Edits to a minibinder against UPF0102 protein A2057_02565

The target was the UPF0102 protein A2057_02565 from the Bacteroidota/Chlorobiota group. Its sequence, which may cover one domain of the protein, was: MNTKQFGDEGEEIAVELLEEKGYKIIERNYRFGKGEIDIIAMDPETNFTVFIEVKSRKNLEFGDPVYAITKNKIKQIKRMAELYLYDKEIKEIDCRFDVITVLLRGKQKPIVEHYVNAFM

The site spanned loops, strands and a lysine-rich helix. The starting binder was a helical design of 88 residues: QLLTERDLETLIDSGTEDTPTEAARELKENGAAEELPALVEKLEPEDRKAFVGYQFKYANAVVQGDEEREERLKRAAREILERAAEAQ

Backbone model:
Amino acid sequence: MNTKQFGDEGEEIAVELLEEKGYKIIERNYRFGKGEIDIIAMDPETNFTVFIEVKSRKNLEFGDPVYAITKNKIKQIKRMAELYLYDKEIKEIDCRFDVITVLLRGKQKPIVEHYVNAFM
Amino acid sequence: QLLTERDLETLIDSGTEDTPTEAARELKENGAAEELPALVEKLEPEDRKAFVGYQFKYANAVVQGDEEREERLKRAAREILERAAEAQ
């Protein structure tokens, strides 16, 4: 087992949460140039295109539960989203940016939080 | 006051750093390295979710250069931490 599988675990948990909520998963690990968007999905209630960043951690050992997202990462996500929307001819008013945080707790059920409109 | 205004701003700003190591280093340099993260850990689940949500929005306000929104979001996040510190 390698670190690649741990990153995939957090993303898989986020996908399961989204599917439980009725979201349609459109893309995973969408890449253009050096940028990446973890999940692109459609919200069933609004038909919005939702760009989702997944942040995962294994534990809270140093008492630091902060799921940081850098200014550079936000700029990257927004630029990637703009290119995607242009390519797919989707209007910017019909999109949203979400964050899903995943805390992996060994054998315990992970703690998952969904931050709708995280960058608004 | 259990924490200085600078310690609180450093914790809030940690959500905008490129690496967690930078945030940890700043907290240690300000002398808050062990108690401040523990305060966030002790937050009630709803308050912790609100605090993290404010950090995401704050990072975006900084990217947009919206200084009034930056200050409002920092104040909201600081209020959560101050309430938790007063409750012990």
């Amino acid at each position: 087992m390698n670190t690649k599988q741990f990153g995939d675990e957090g993303e898989e948990i986020a996908v399961e949460l989204l599917e439980e909520k009725g979201y349609k998963i459109i893309e995973r690990n969408y890449r253009f140039g050096k940028g990446e968007i973890d999940i692109i999905a459609m919200d069933p209630e609004t038909n919005f295109t939702v760009f989702i960043e997944v942040k995962s951690r294994k534990n809270l050992e140093f008492g630091d539960p902060v799921y940081a997202i850098t200014k550079n990462k936000i700029k990257q996500i927004k630029r990637m989203a703009e290119l995607y929307l242009y390519d797919k001819e989707i209007k910017e008013i019909d999109c949203r940016f979400d964050v899903i945080t995943v805390l992996l707790r060994g054998k315990q059920k992970p703690i998952v939080e969904h931050y709708v409109n995280a960058f608004m | 006051q259990l924490l200085t205004e600078r310690d609180l701003e450093t914790l809030i700003d940690s959500g905008t750093e490129d690496t967690p190591t930078e945030a940890a280093r700043e907290l240690k340099e300000n002398g808050a390295a062990e108690e401040l993260p523990a305060l966030v850990e002790k937050l009630e689940p709803e308050d912790r979710k609100a605090f993290v949500g404010y950090q995401f929005k704050y990072a975006n306000a900084v990217v947009q250069g919206d200084e009034e929104r930056e200050e409002r979001l920092k104040r909201a996040a600081r209020e959560i931490l101050e309430r938790a510190a007063e409750a012990q």

All structures and outcomes were computed rather than measured, with each effect judged by comparing predicted interfaces. Each round made one edit to the current lead, which at first was the starting binder.

Round 1 tried K57L in the binder's fourth helix, where the lysine hydrogen-bonded to the backbone of target N117. With this edit, the binder was predicted to bind far less avidly. The model could not place the variant reliably. A leucine side chain cannot donate a hydrogen bond, which may explain the loss.

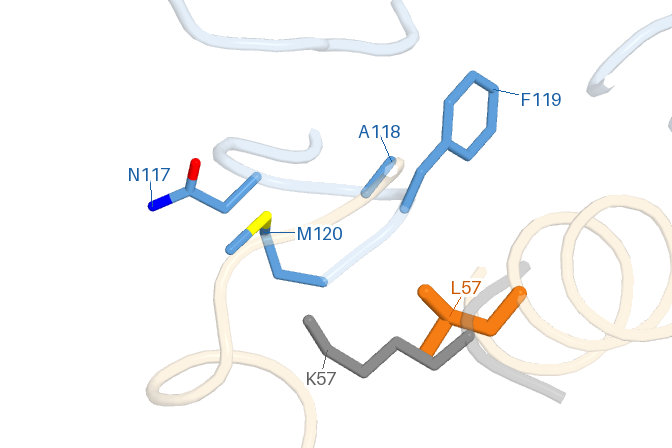
K57L laid onto the earlier pose near target N117 and F119, with the old side chain gray, the new one orange and target residues blue. Each close-up shows one of several predicted models, with close polar atoms joined by dashes; the description keeps to bonds found in a majority of the models.

Round 2 tried N60I in the same helix. The asparagine hydrogen-bonded to target K78 and to the backbone of target F119, and also rested against F119. Modelled binding moved sharply downward, and no dependable arrangement emerged. Isoleucine probably left those polar partners unsatisfied.

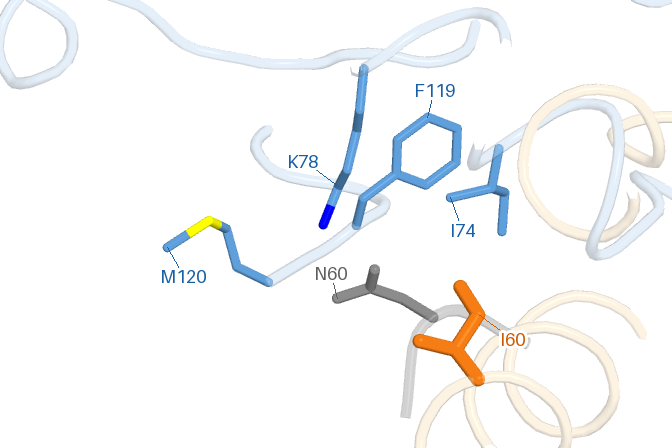
N60I laid onto the earlier pose near target K78 and F119.

Round 3 tried F56T, also in the fourth helix, where the ring lay against target Y67, I69, V99, Y115 and A118. Introducing threonine was expected to weaken binding greatly. The complex became uncertain, plausibly because a small polar side chain could not cover so broad a hydrophobic patch.

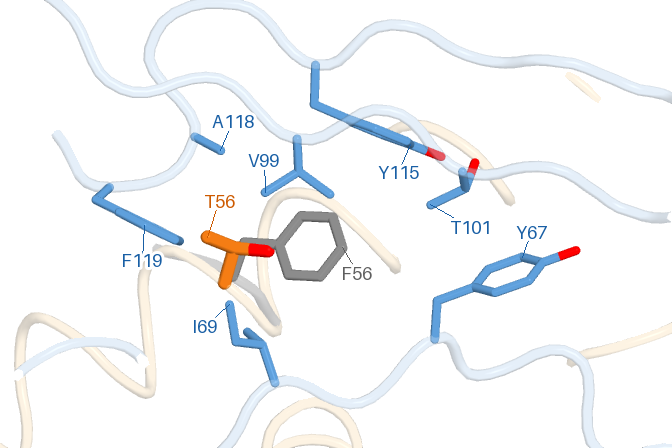
F56T laid onto the earlier pose among target Y67, I69, V99, Y115 and A118.

Round 4 tried P37L in the third helix, where the proline had no consistent target contact. The variant was predicted to bind far more avidly and became the current lead. The leucine settled against L60 and E61 in a target loop. Added nonpolar contact probably helped, and removing a proline may also have steadied the helix.

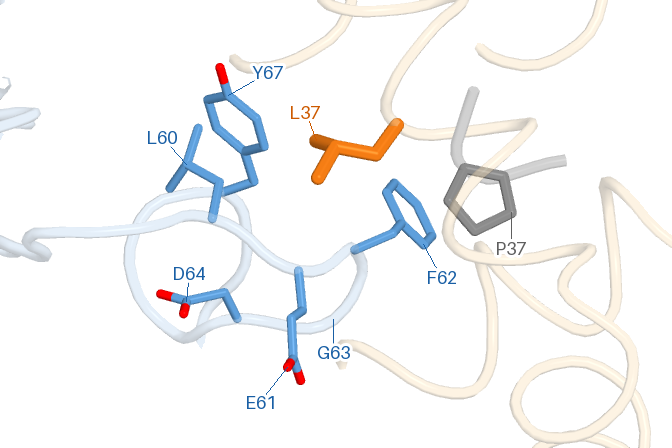
P37L beside target L60, E61, F62 and Y67.

Round 5 tried D18A in the loop after the first helix. The aspartate hydrogen-bonded to target T70 and N72 and lay against the latter. Per the model, binding moved downward from the current lead. Alanine only grazed those residues, and the lost hydrogen bonds apparently outweighed a new backbone bond between binder K57 and target A118.

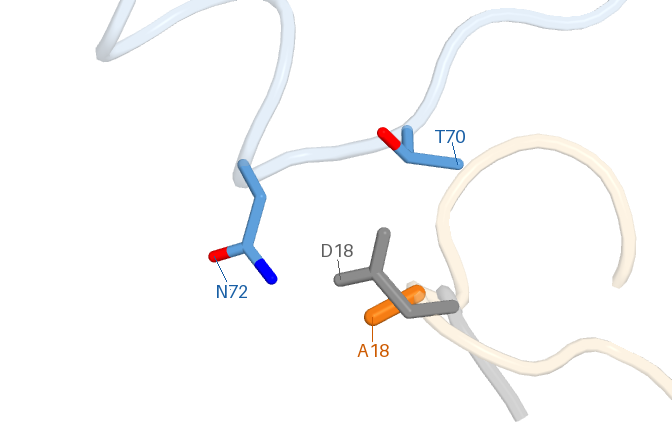
D18A beside target T70 and N72.

Round 6 tried E17F in the same loop, replacing a glutamate that formed a salt bridge with target K71. This substitution was expected to weaken binding substantially. The ring merely brushed target T70 and K71. Binder T16 also lost its backbone bond to target K71, and binder D18 its hydrogen bonds to target T70 and N72, suggesting that the edit unsettled the surrounding segment.

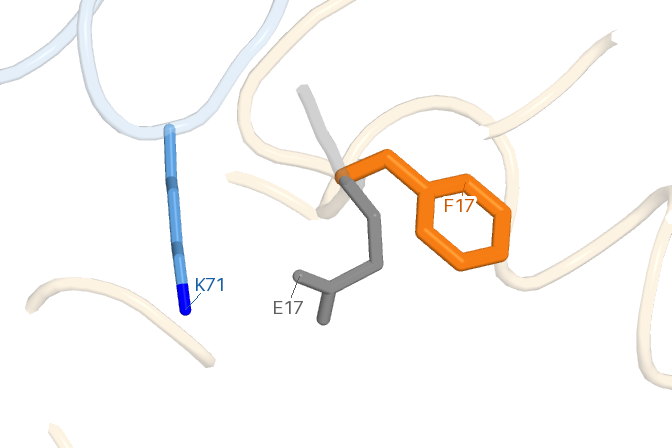
E17F beside target K71.

Round 7 tried L36V in the third helix, at a leucine with no persistent target contact. With valine, the binder was predicted to bind far less avidly. Its placement was uncertain, and direct contacts did not explain the result. A shorter, beta-branched side chain may have disturbed the binder's own helix or packing.

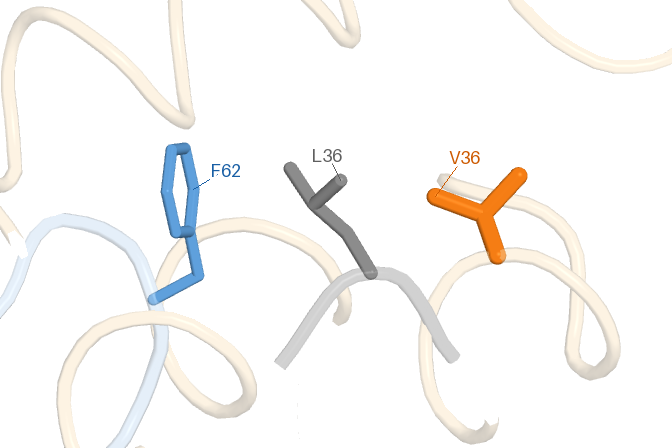
L36V laid onto the earlier pose near target F62.

Round 8 tried D18E, at the loop aspartate that hydrogen-bonded to target T70 and N72. Modelled binding moved neither clearly up nor down, and the current lead stayed. Glutamate kept the bond to target T70 and lay against both residues, so a longer acidic side chain seemed able to do much the same job.

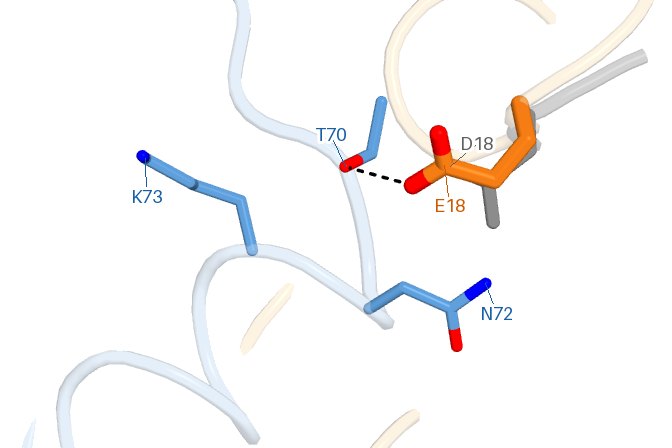
D18E beside target T70, N72 and K73.

Round 9 tried D18L, again replacing the partner of target T70 and N72. Introducing leucine was expected to weaken binding greatly. It made no lasting target contact, and binder T16 lost its backbone bond to target K71, although binder A24 now met target G63 and binder K57 gained a backbone bond to target A118. The alanine, glutamate and leucine variants together suggested that this spot needed a hydrogen-bonding side chain, with nonpolar bulk costing more than simple truncation.

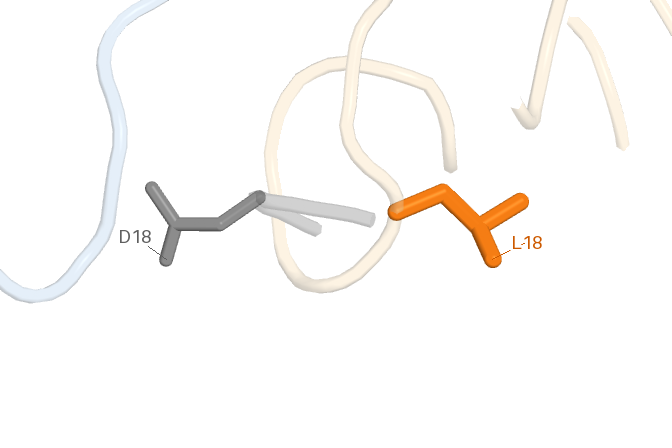
D18L, with the old binder laid onto the new pose.

Round 10 tried V63S in the fourth helix, where valine nestled against K71, I74 and K75 of the target helix. The serine variant was predicted to bind far less avidly. No trustworthy complex resulted. Serine was probably too small and polar for a surface formed by isoleucine and the hydrocarbon stems of lysines.

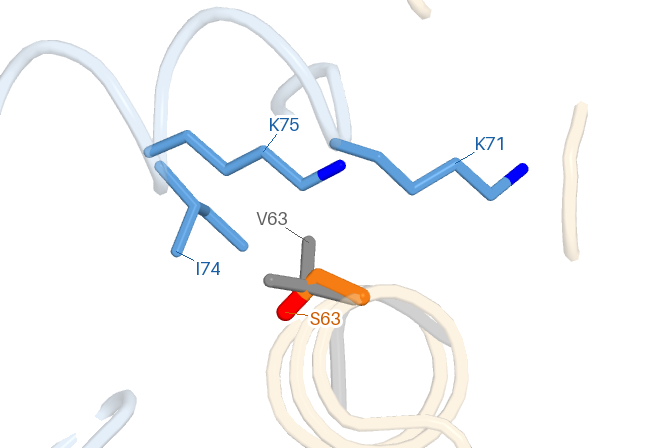
V63S beside target K71, I74 and K75.

Round 11 repeated K57L, now with P37L present and the lysine still bonded to the backbone of target N117. Computed binding fell steeply. Again the model could not settle on a placement, suggesting that the added contact from the third helix could not make up for losing this lysine.

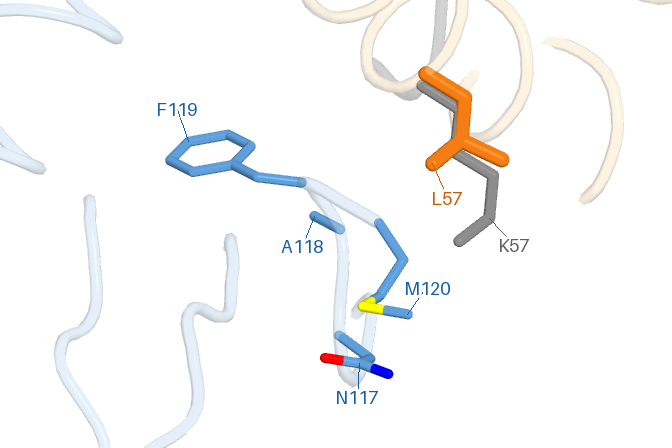
K57L laid onto the earlier pose near target N117, A118 and F119.

Round 12 tried R48W in the fourth helix, where arginine only skimmed target Y67. Introducing tryptophan was expected to weaken binding severely. The bound arrangement was unresolved, and so faint an original contact did not account for the loss. The bulky ring may have crowded its surroundings.

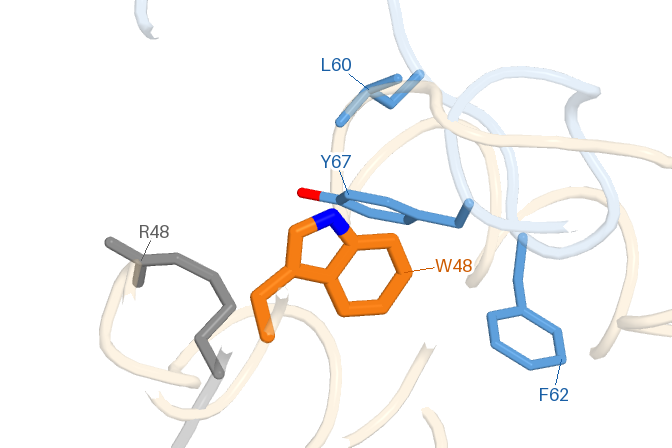
R48W laid onto the earlier pose near target L60, F62 and Y67.

Round 13 tried Q64E in the fourth helix, where glutamine made glancing contact with target K78. With this edit, the binder was predicted to bind more avidly, and P37L/Q64E became the current lead. Glutamate formed a salt bridge with target K78, and binder K57 gained a backbone bond to target A118. Since the side chain hardly changed in size, charge pairing was the likely benefit.

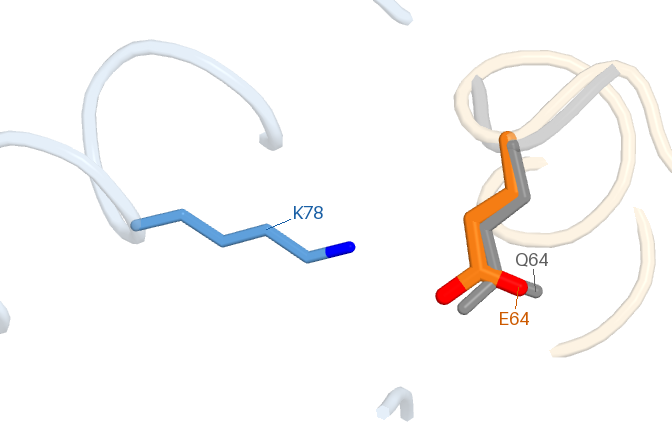
Q64E beside target K78.

Round 14 tried L36M, at the third-helix leucine that lacked a regular target partner. Per the model, binding stayed about level, and the edit was not kept. Methionine found no regular partner either, though binder F56 gained contact with target K55. Unlike valine, methionine shares leucine's reach and its preference for helices, which would fit a structural role for this position.

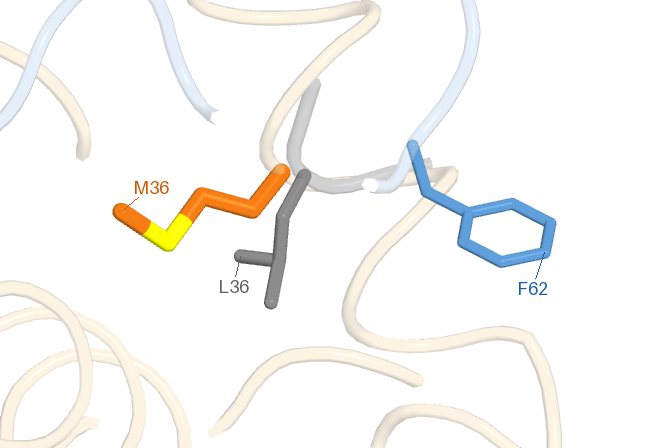
L36M near target F62.

Round 15 tried Q55K in the fourth helix, where glutamine lightly touched target Y67 and A68. With lysine introduced, binding was expected to remain about the same, and the current lead stood. The lysine rested on target A68, while binder E17 and F56 gained packing against target K71 and K55, respectively. These contacts apparently added little.

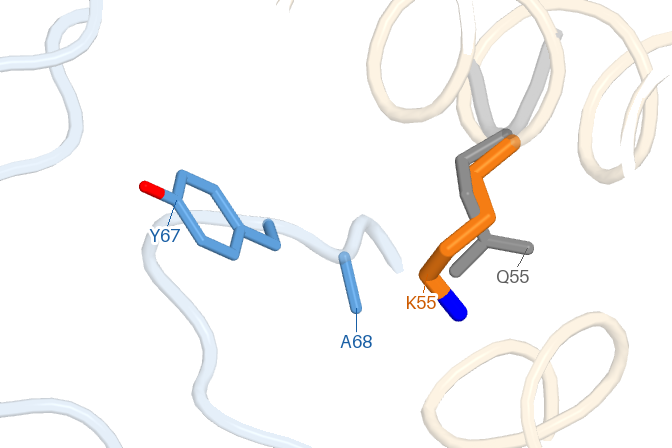
Q55K beside target Y67 and A68.

Round 16 tried L11F in the first helix, where leucine lay against target F62. The variant was predicted to bind more avidly, making L11F/P37L/Q64E the current lead. Phenylalanine kept that contact and also reached target Y67, although the backbone bond between binder K57 and target A118 disappeared. The larger ring probably covered this aromatic patch more fully.

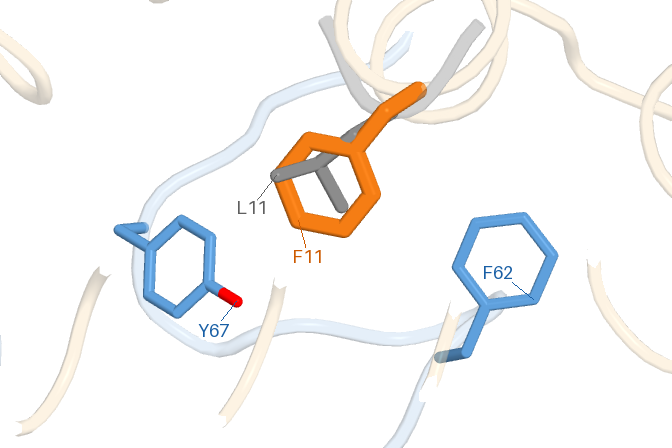
L11F beside target F62 and Y67.

Round 17 tried E64F, replacing the fourth-helix glutamate paired with target K78. Modelled binding moved sharply downward. The ring scarcely met target K78 and M120, binder F11 and L37 lost contact with target Y67, and binder A59 parted from target I69. Together with the glutamine and glutamate results, this pointed to a preference for negative charge over nonpolar bulk.

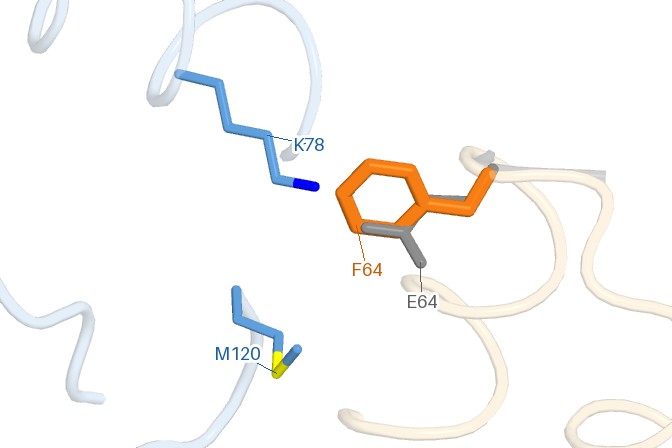
E64F beside target K78 and M120.

Round 18 tried V52F in the fourth helix, where valine sat against target Y67 and Y115. Introducing phenylalanine was expected to weaken binding. The ring still touched both tyrosines, but binder F11 and L37 lost their contact with target Y67. The extra bulk may have kept those residues from closing around it.

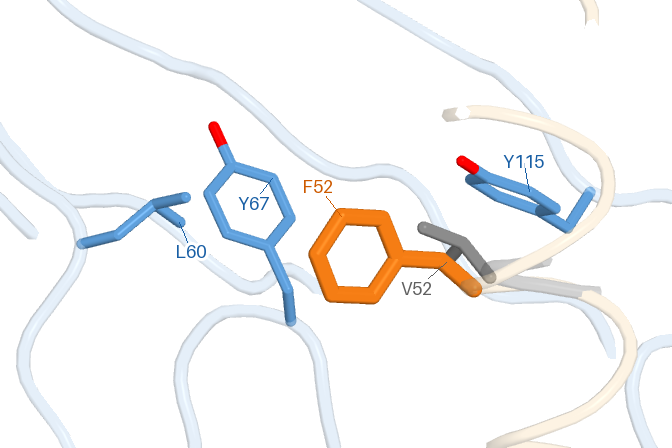
V52F beside target L60, Y67 and Y115.

The best design of the series was L11F/P37L/Q64E, which ranked far above the start in predicted binding and had a confidently modelled interface. Its sequence was: QLLTERDLETFIDSGTEDTPTEAARELKENGAAEELLALVEKLEPEDRKAFVGYQFKYANAVVEGDEEREERLKRAAREILERAAEAQ

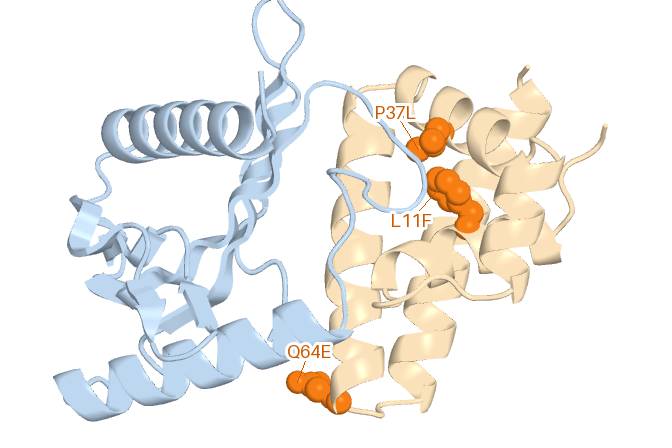
The final complex, with the target pale blue, the binder pale orange and the side chains changed by L11F/P37L/Q64E as orange spheres.

The predictions favored a binder whose fourth helix carried well-fitted nonpolar side chains: a large ring at F56 over the target patch around I69, V99 and Y115, a compact V52 against the target's tyrosines, and V63 against the target helix. They also favored covering the target loop from L60 to Y67 with leucine at binder position 37 and phenylalanine at position 11.

Around that core, the predictions favored acidic binder residues at 17 and 64, facing target K71 and K78, and either aspartate or glutamate at binder position 18 beside target T70 and N72. Binder K57 and N60 were best kept as hydrogen-bonding partners, and position 36 suited leucine or methionine but not valine. The changes to avoid, by these predictions, were making any of those polar contacts hydrophobic, putting small polar residues at binder positions 56 or 63, and adding bulky rings at 48 or 52.